# Mutating a nanobody against a Deinococcus antitoxin domain

The surface this nanobody covers is a patch of helices and loops that offers hydrophobic side chains alongside exposed backbone. It belongs to the antitoxin Xre/MbcA/ParS-like toxin-binding domain-containing protein of Deinococcus sp. Leaf326.

Target sequence: MMTTIPGSKPIMLVNGVPIYPQEERTTPVTEAEVEQLALTLTGSAQSAHAWMDRPNVTLRGQTPREAVRAGQGQRAVGILQAF

Starting nanobody: DVQLVESGGGLVQAGGSLRVSCAASGRTDSIIAMGWFRQAPGKEREFVAAIALRTDKTYYADSVKGRFTISRDSAKNTVYLQMNSLKPEDTAVYYCAAITELSDYGATSESTYNYWGQGTQVTVSS

Every verdict on binding comes from evaluating a predicted structure, so structures and outcomes alike are computed rather than measured. Numbering runs sequentially along each chain, without an antibody scheme. Each mutation is made in the binder and compared with the reference, the best design so far, which is initially the starting nanobody.

## Trial 1: Arg54 to Gln and Leu102 to Ile

Do Arg54 to Gln and Leu102 to Ile together reduce binding to the target?

Result: No, predicted binding holds, and the reference stays. In CDR2, Gln54 gives up arginine's hydrogen bonds to the backbone of target Leu41 and Thr42 but still touches Leu41 and Gly43. In CDR3, Ile102 fills the same hollow as leucine, among target Ala38, Thr42, Trp51, Leu80 and Phe83. New hydrogen bonds from binder Asp104 to target Thr58 may offset the losses.

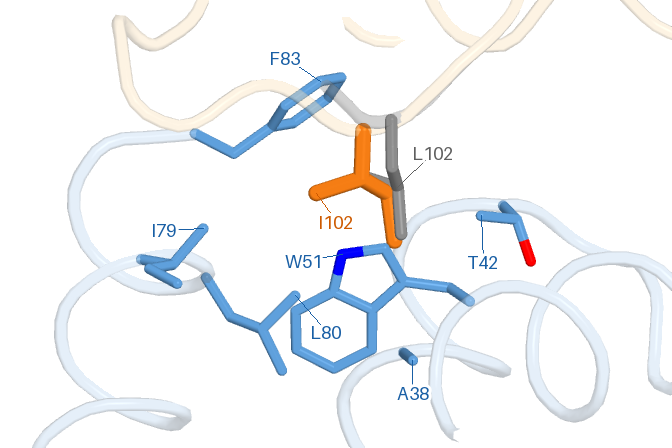
Leu102 to Ile, with the old side chain in gray, the new one in orange and target residues, including Thr42, Trp51 and Phe83, in blue. Each close-up shows one of several predicted models, with close polar atoms joined by dashes; some don't hold up in repeat predictions, and the text doesn't count them.

## Trial 2: Ile32 to Tyr

Might the Ile32 to Tyr variant be expected to bind the target more poorly?

Result: Yes, poorer binding is expected. Ile32 in CDR1 rests against target Leu41 and Thr42, whereas the tyrosine variant cannot be placed reliably on the target. The ring may be too bulky here.

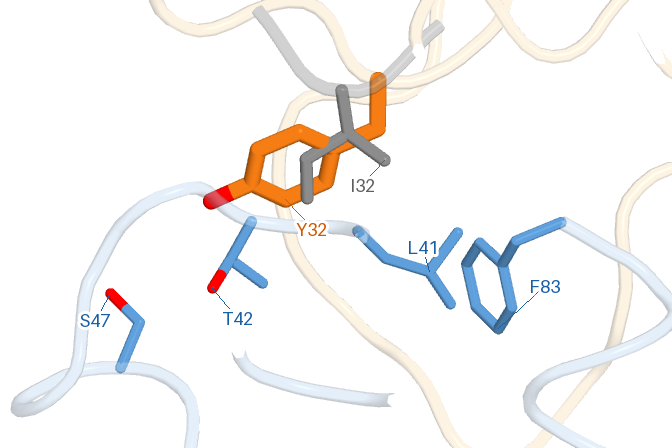
Ile32 to Tyr beside target Leu41, Thr42, Ser47 and Phe83.

## Trial 3: Ile99 to Leu

Does Ile99 to Leu leave the nanobody binding the target better or worse than the reference?

Result: Neither; predicted binding looks about equal, so the mutation is not kept. Both side chains reach from CDR3 to target Phe83, suggesting that this greasy contact tolerates a change in branching.

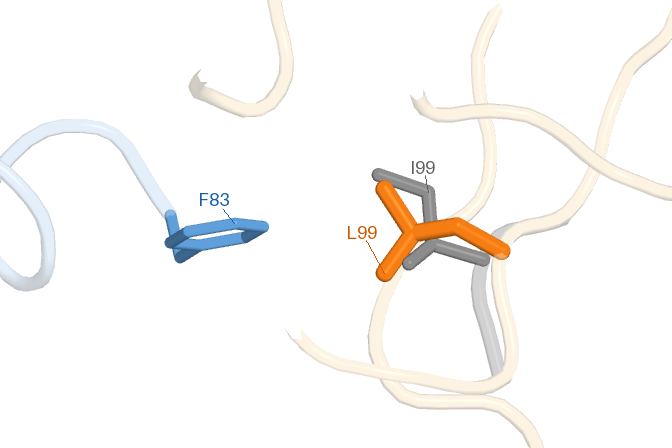
Ile99 to Leu beside target Phe83.

## Trial 4: Ser103 to Leu and Asp104 to Gln

Is Ser103 to Leu with Asp104 to Gln positive, negative or null for affinity?

Result: Negative, most likely, by prediction. In the reference CDR3, Ser103 only grazes the target, while Asp104 hydrogen-bonds to target Asn56 and the Val57 backbone, and through its own backbone to Thr58. The variant yields no trustworthy complex. Both replacements are larger and could crowd this loop, but their effects cannot be separated.

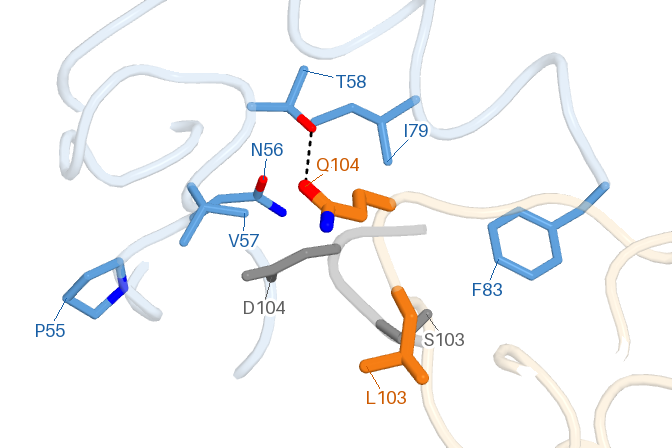
Ser103 to Leu and Asp104 to Gln near target Asn56, Val57, Thr58 and Ile79.

## Trial 5: Arg54 to Tyr

Does Arg54 to Tyr reduce binding to the target?

Result: No, binding holds in the model, and the reference is unchanged. Tyrosine lies across target Leu41, Thr42 and Gly43 without arginine's hydrogen bonds to the backbone. Together with the glutamine variant, this suggests that neither those bonds nor the positive charge is essential.

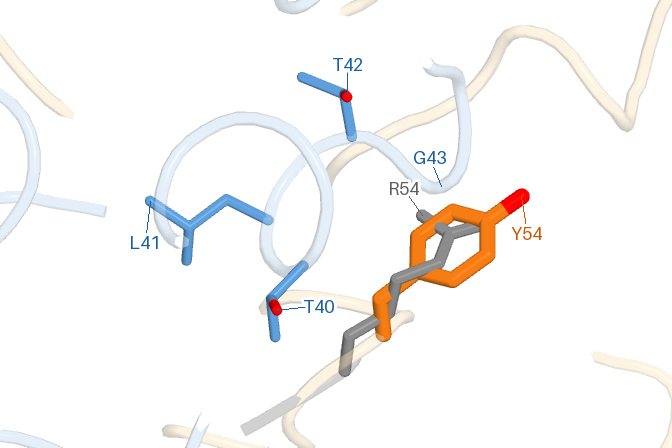
Arg54 to Tyr beside target Thr40, Leu41, Thr42 and Gly43.

## Trial 6: Gly106 to Lys

Might the Gly106 to Lys variant be expected to bind more poorly?

Result: Yes, poorer binding is expected. Gly106 in CDR3 just brushes target Ala82 and Phe83, and with lysine the binding arrangement becomes uncertain. A side chain might disturb the neighboring backbone hydrogen bond between binder Ala107 and target Ala82.

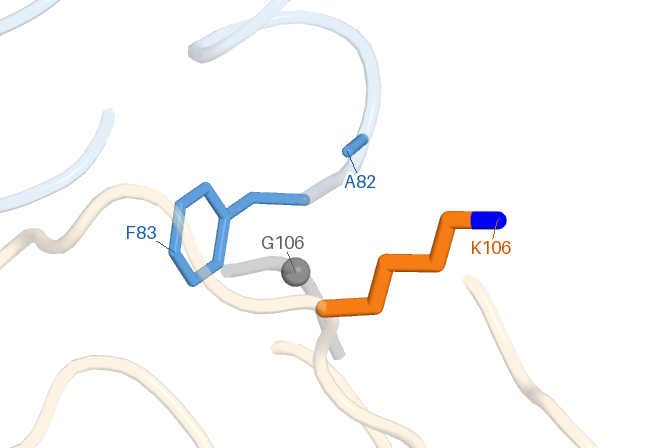
Gly106 to Lys beside target Ala82 and Phe83.

## Trial 7: Asp104 to Leu

With Asp104 to Leu, does the nanobody bind the target better or worse than the reference does?

Result: Worse, according to the prediction. Leucine's side chain cannot reproduce aspartate's hydrogen bonds to target Asn56 and the Val57 backbone, and no dependable complex emerges. This spot appears to need a polar group.

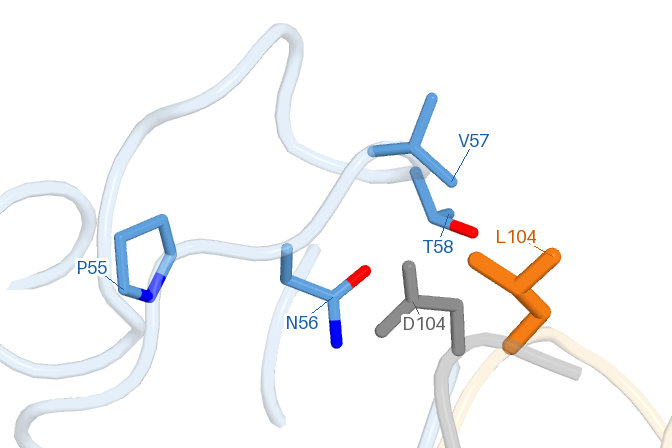
Asp104 to Leu beside target Pro55, Asn56, Val57 and Thr58.

## Trial 8: Gly106 to Met

How does Gly106 to Met rate for affinity: positive, negative or null?

Result: Most likely negative, as modelled. Glycine's light contact with target Ala82 and Phe83 gives way to an uncertain placement of the binder. Methionine is neutral, so charge alone is unlikely to explain the lysine result. Limited room, or a backbone shape that favors glycine, would fit both.

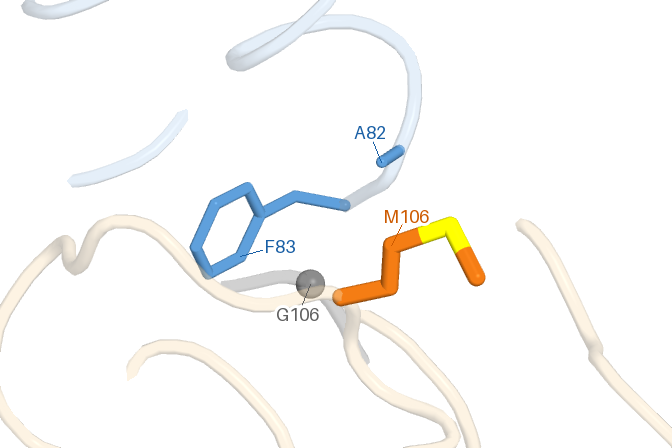
Gly106 to Met beside target Ala82 and Phe83.

## Trial 9: Tyr59 to Phe and Gly106 to Leu

Do Tyr59 to Phe and Gly106 to Leu together reduce binding?

Result: Yes, they are predicted to reduce it. Tyr59 in CDR2 leans on target Ala82 and Phe83 and hydrogen-bonds to the backbone of Gln81 and Phe83. The variant lacks that hydroxyl and has no reliable modelled interface. Replacing Gly106 is already unfavorable on its own, so this pair says little about Phe59.

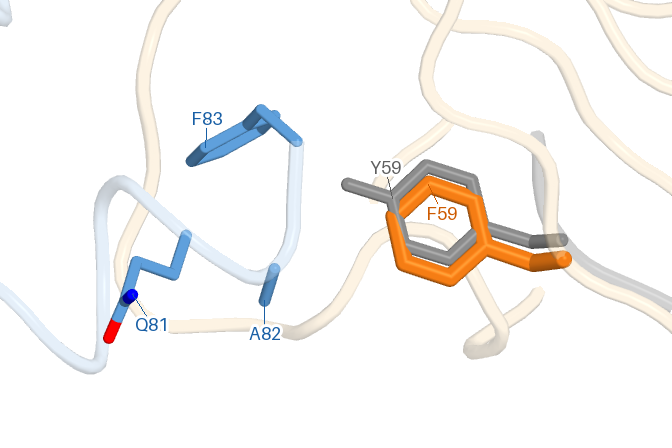
Tyr59 to Phe beside target Gln81, Ala82 and Phe83.

## Trial 10: Asp104 to Ser

Might the Asp104 to Ser variant be expected to bind more poorly?

Result: No; it is expected to bind better, and it becomes the reference. Serine has less nonpolar contact with the target loop but keeps the hydrogen bonds to Asn56, Val57 and Thr58. The backbone of binder Ser103 also gains a bond to target Trp51. A smaller, uncharged polar group plausibly lets CDR3 settle more comfortably.

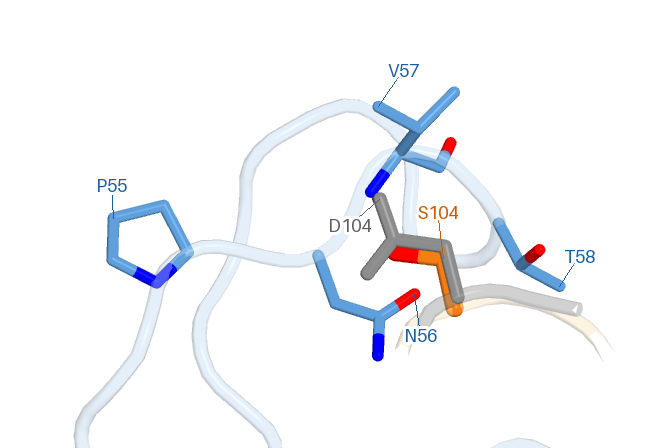
Asp104 to Ser beside target Pro55, Asn56, Val57 and Thr58.

## Trial 11: Tyr59 to Val and Leu102 to Val

Do Tyr59 to Val and Leu102 to Val leave the nanobody binding the target better or worse than the reference?

Result: Far worse, the prediction says. In the reference, Tyr59 covers target Ala82 and Phe83, and Leu102 fills the hollow lined by Trp51 and Leu80. With both shortened, the binder finds no convincing position. Lost hydrophobic contact is a likely cause, though neither mutation can be singled out.

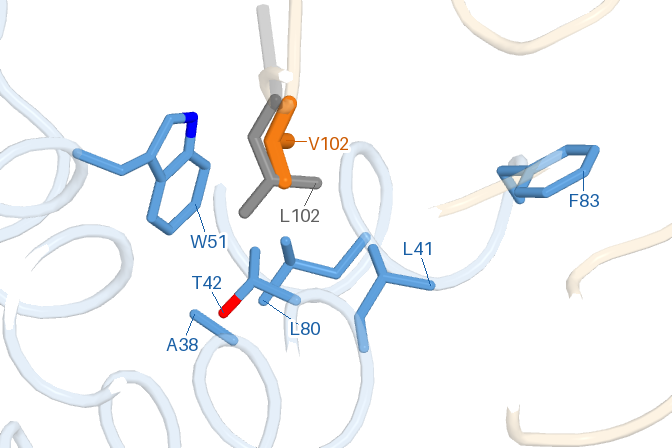
Leu102 to Val among target Ala38, Leu41, Thr42, Trp51, Leu80 and Phe83.

## Trial 12: Thr55 to Phe

Is Thr55 to Phe positive, negative or null for affinity?

Result: Most likely null, by computation, so it is not carried forward. Thr55 in CDR2 only skims target Leu41, while phenylalanine reaches Met12, Thr40 and Leu41. However, binder Arg54 loses its packing against target Thr42 and Gly43, so gains and losses may cancel.

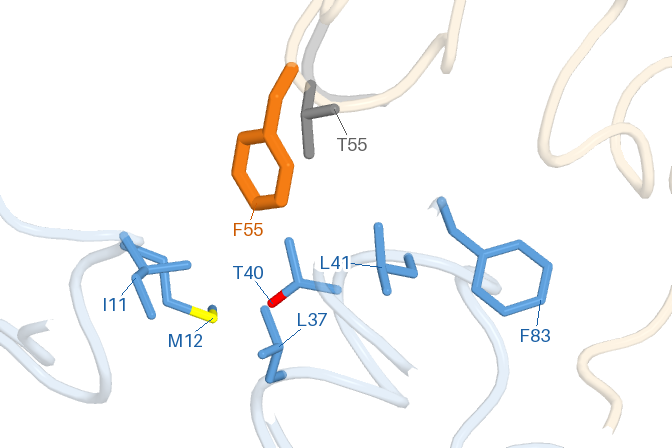
Thr55 to Phe near target Met12, Thr40 and Leu41.

## Trial 13: Lys57 to Ser and Ser104 to Thr

Do Lys57 to Ser and Ser104 to Thr together reduce binding?

Result: Yes, predicted binding falls. Ser57 in CDR2 loses lysine's hydrogen bond to the backbone of target Gln81. Thr104 still bonds to target Asn56, but now merely rests against Val57 and Thr58, and the bond from binder Ser103 to target Trp51 disappears. Either mutation could be responsible.

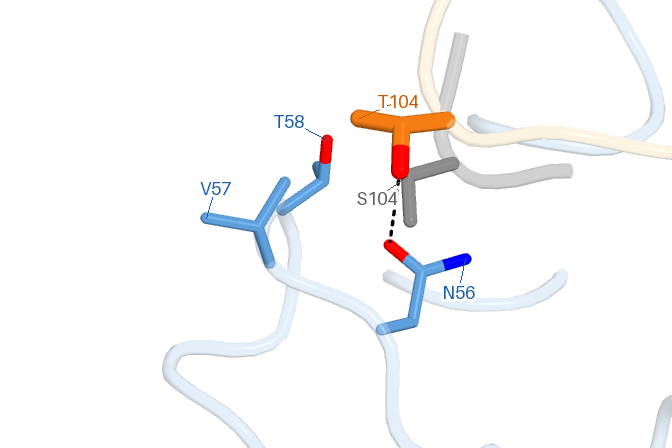
Ser104 to Thr beside target Asn56, Val57 and Thr58.

## Trial 14: Lys57 to Leu

Might the Lys57 to Leu variant be expected to bind more poorly?

Result: Yes, poorer binding is expected. Like serine, leucine loses the bond to the backbone of target Gln81 and makes only glancing contact with Phe83. This single mutation suggests that lysine's long reach and terminal amine matter.

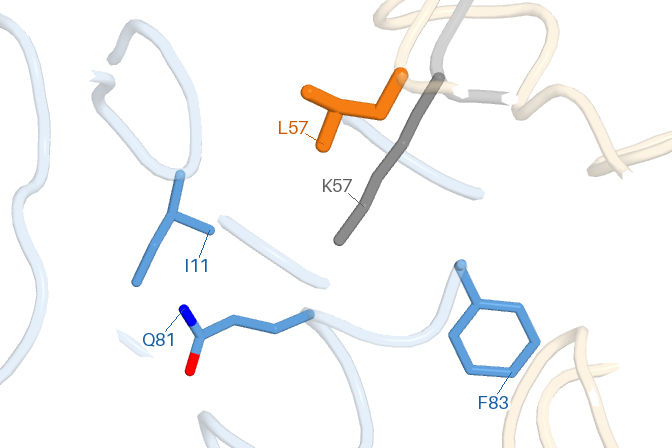
Lys57 to Leu near target Ile11, Gln81 and Phe83.

## Trial 15: Ala52 to Ile

With Ala52 to Ile, does the nanobody bind the target better or worse than the reference does?

Result: Far better, in the prediction, and this becomes the reference, retaining Ser104. Alanine in CDR2 scarcely reaches target Phe83, whereas isoleucine presses against it, probably filling a gap beside the ring. Binder Tyr105 also gains contact with target Val57, and binder Arg54 bonds to the backbone of target Leu41.

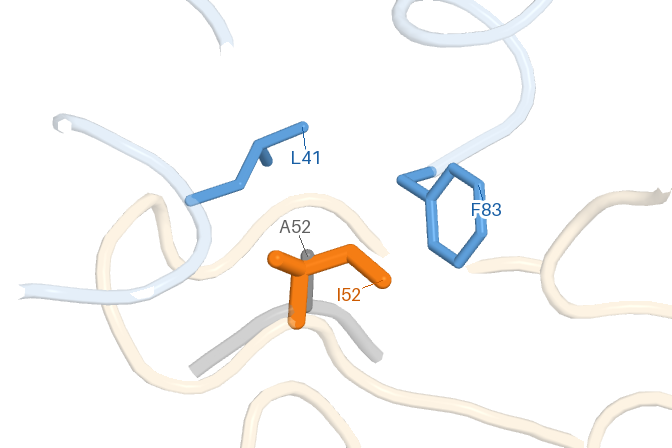
Ala52 to Ile beside target Leu41 and Phe83.

## Trial 16: Tyr59 to Phe and Ser103 to Gly

Is Tyr59 to Phe with Ser103 to Gly positive, negative or null for affinity?

Result: Positive, most likely, in the model, and both mutations join the reference. Phe59 gives up tyrosine's hydrogen bonds to the target backbone but lies against Ala82 and Phe83. Where Ser103 has only slight contact in the outgoing reference, Gly103 bonds through its backbone to target Trp51 and Asn56, perhaps helped by its flexibility. The tyrosine hydroxyl appears dispensable here, but neither mutation earns the credit alone.

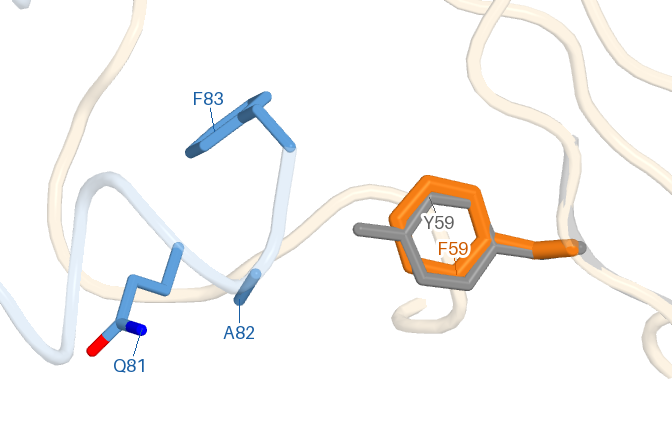
Tyr59 to Phe beside target Gln81, Ala82 and Phe83.

## Trial 17: Ile52 to Met and Leu102 to Val

Do Ile52 to Met and Leu102 to Val together reduce binding?

Result: Yes, they reduce it in the prediction. Met52 still meets target Phe83. Val102 keeps target Trp51 and Phe83 but no longer reaches Ala38, Leu41, Thr42 or Leu80. An underfilled hollow would fit both valine variants, although each carries a second mutation that may contribute.

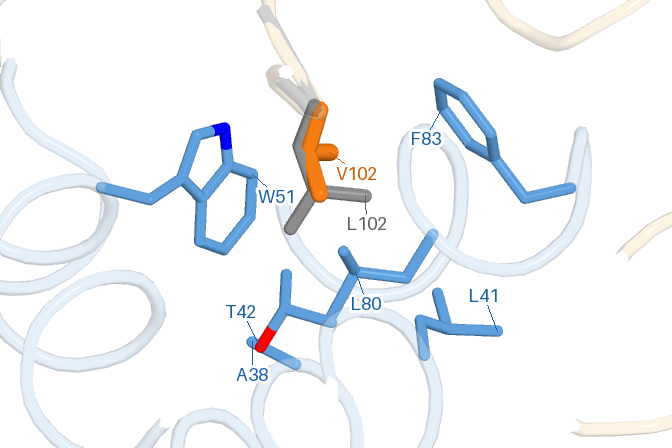
Leu102 to Val among target Ala38, Leu41, Thr42, Trp51, Leu80 and Phe83.

## Trial 18: Asp29 to Glu

Might the Asp29 to Glu variant be expected to bind more poorly?

Result: No; predicted binding is similar, and the reference stands. Both acids sit at the fringe of the interface in CDR1, hardly in contact with target Thr42, so the extra length has little to act on.

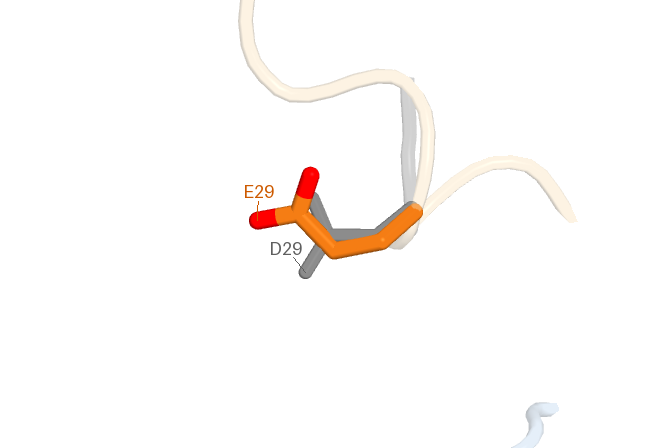
Asp29 to Glu, with no target residue close enough to be drawn.

## The best design

The best design is the reference from trial 16, combining Ala52 to Ile, Tyr59 to Phe, Ser103 to Gly and Asp104 to Ser. It is predicted to bind far better than the starting nanobody, and its interface is modelled with confidence.

Final sequence: DVQLVESGGGLVQAGGSLRVSCAASGRTDSIIAMGWFRQAPGKEREFVAAIILRTDKTFYADSVKGRFTISRDSAKNTVYLQMNSLKPEDTAVYYCAAITELGSYGATSESTYNYWGQGTQVTVSS

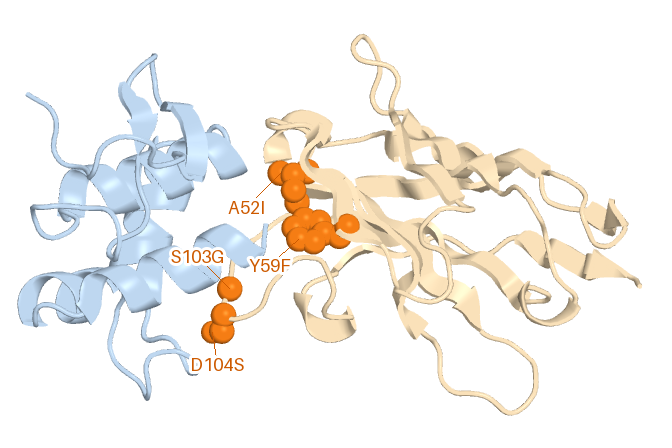
The final complex, with the target in pale blue, the binder in pale orange and side chains that differ from the start as orange spheres.

## What this target wants

The predictions favor a close hydrophobic enclosure around target Phe83, supplied by binder Ile52, Phe59, Ile99 and Leu102, with Lys57 and Thr112 alongside. Isoleucine at 52 gives the largest predicted gain. Position 59 accepts a ring with or without a hydroxyl, and 99 accepts leucine. Position 102 appears to need leucine or isoleucine to span the hollow between target Ala38, Trp51 and Leu80.

Around that core, the predictions favor polar contacts with the target's backbone: Lys57 reaching target Gln81, and Ala107 pairing with target Ala82. Facing target Trp51 and the Asn56 to Thr58 loop, they favor small residues, with serine at binder position 104 and, less certainly, glycine at 103.

They disfavor replacing the binder's Gly106, putting tyrosine at 32, or putting leucine at 57 or 104. Valine at 59 or 102 and threonine at 104 are suspect, though seen only in paired mutations. The substitutions tried at binder positions 29, 54 and 55 leave predicted binding about the same, even where they add contact.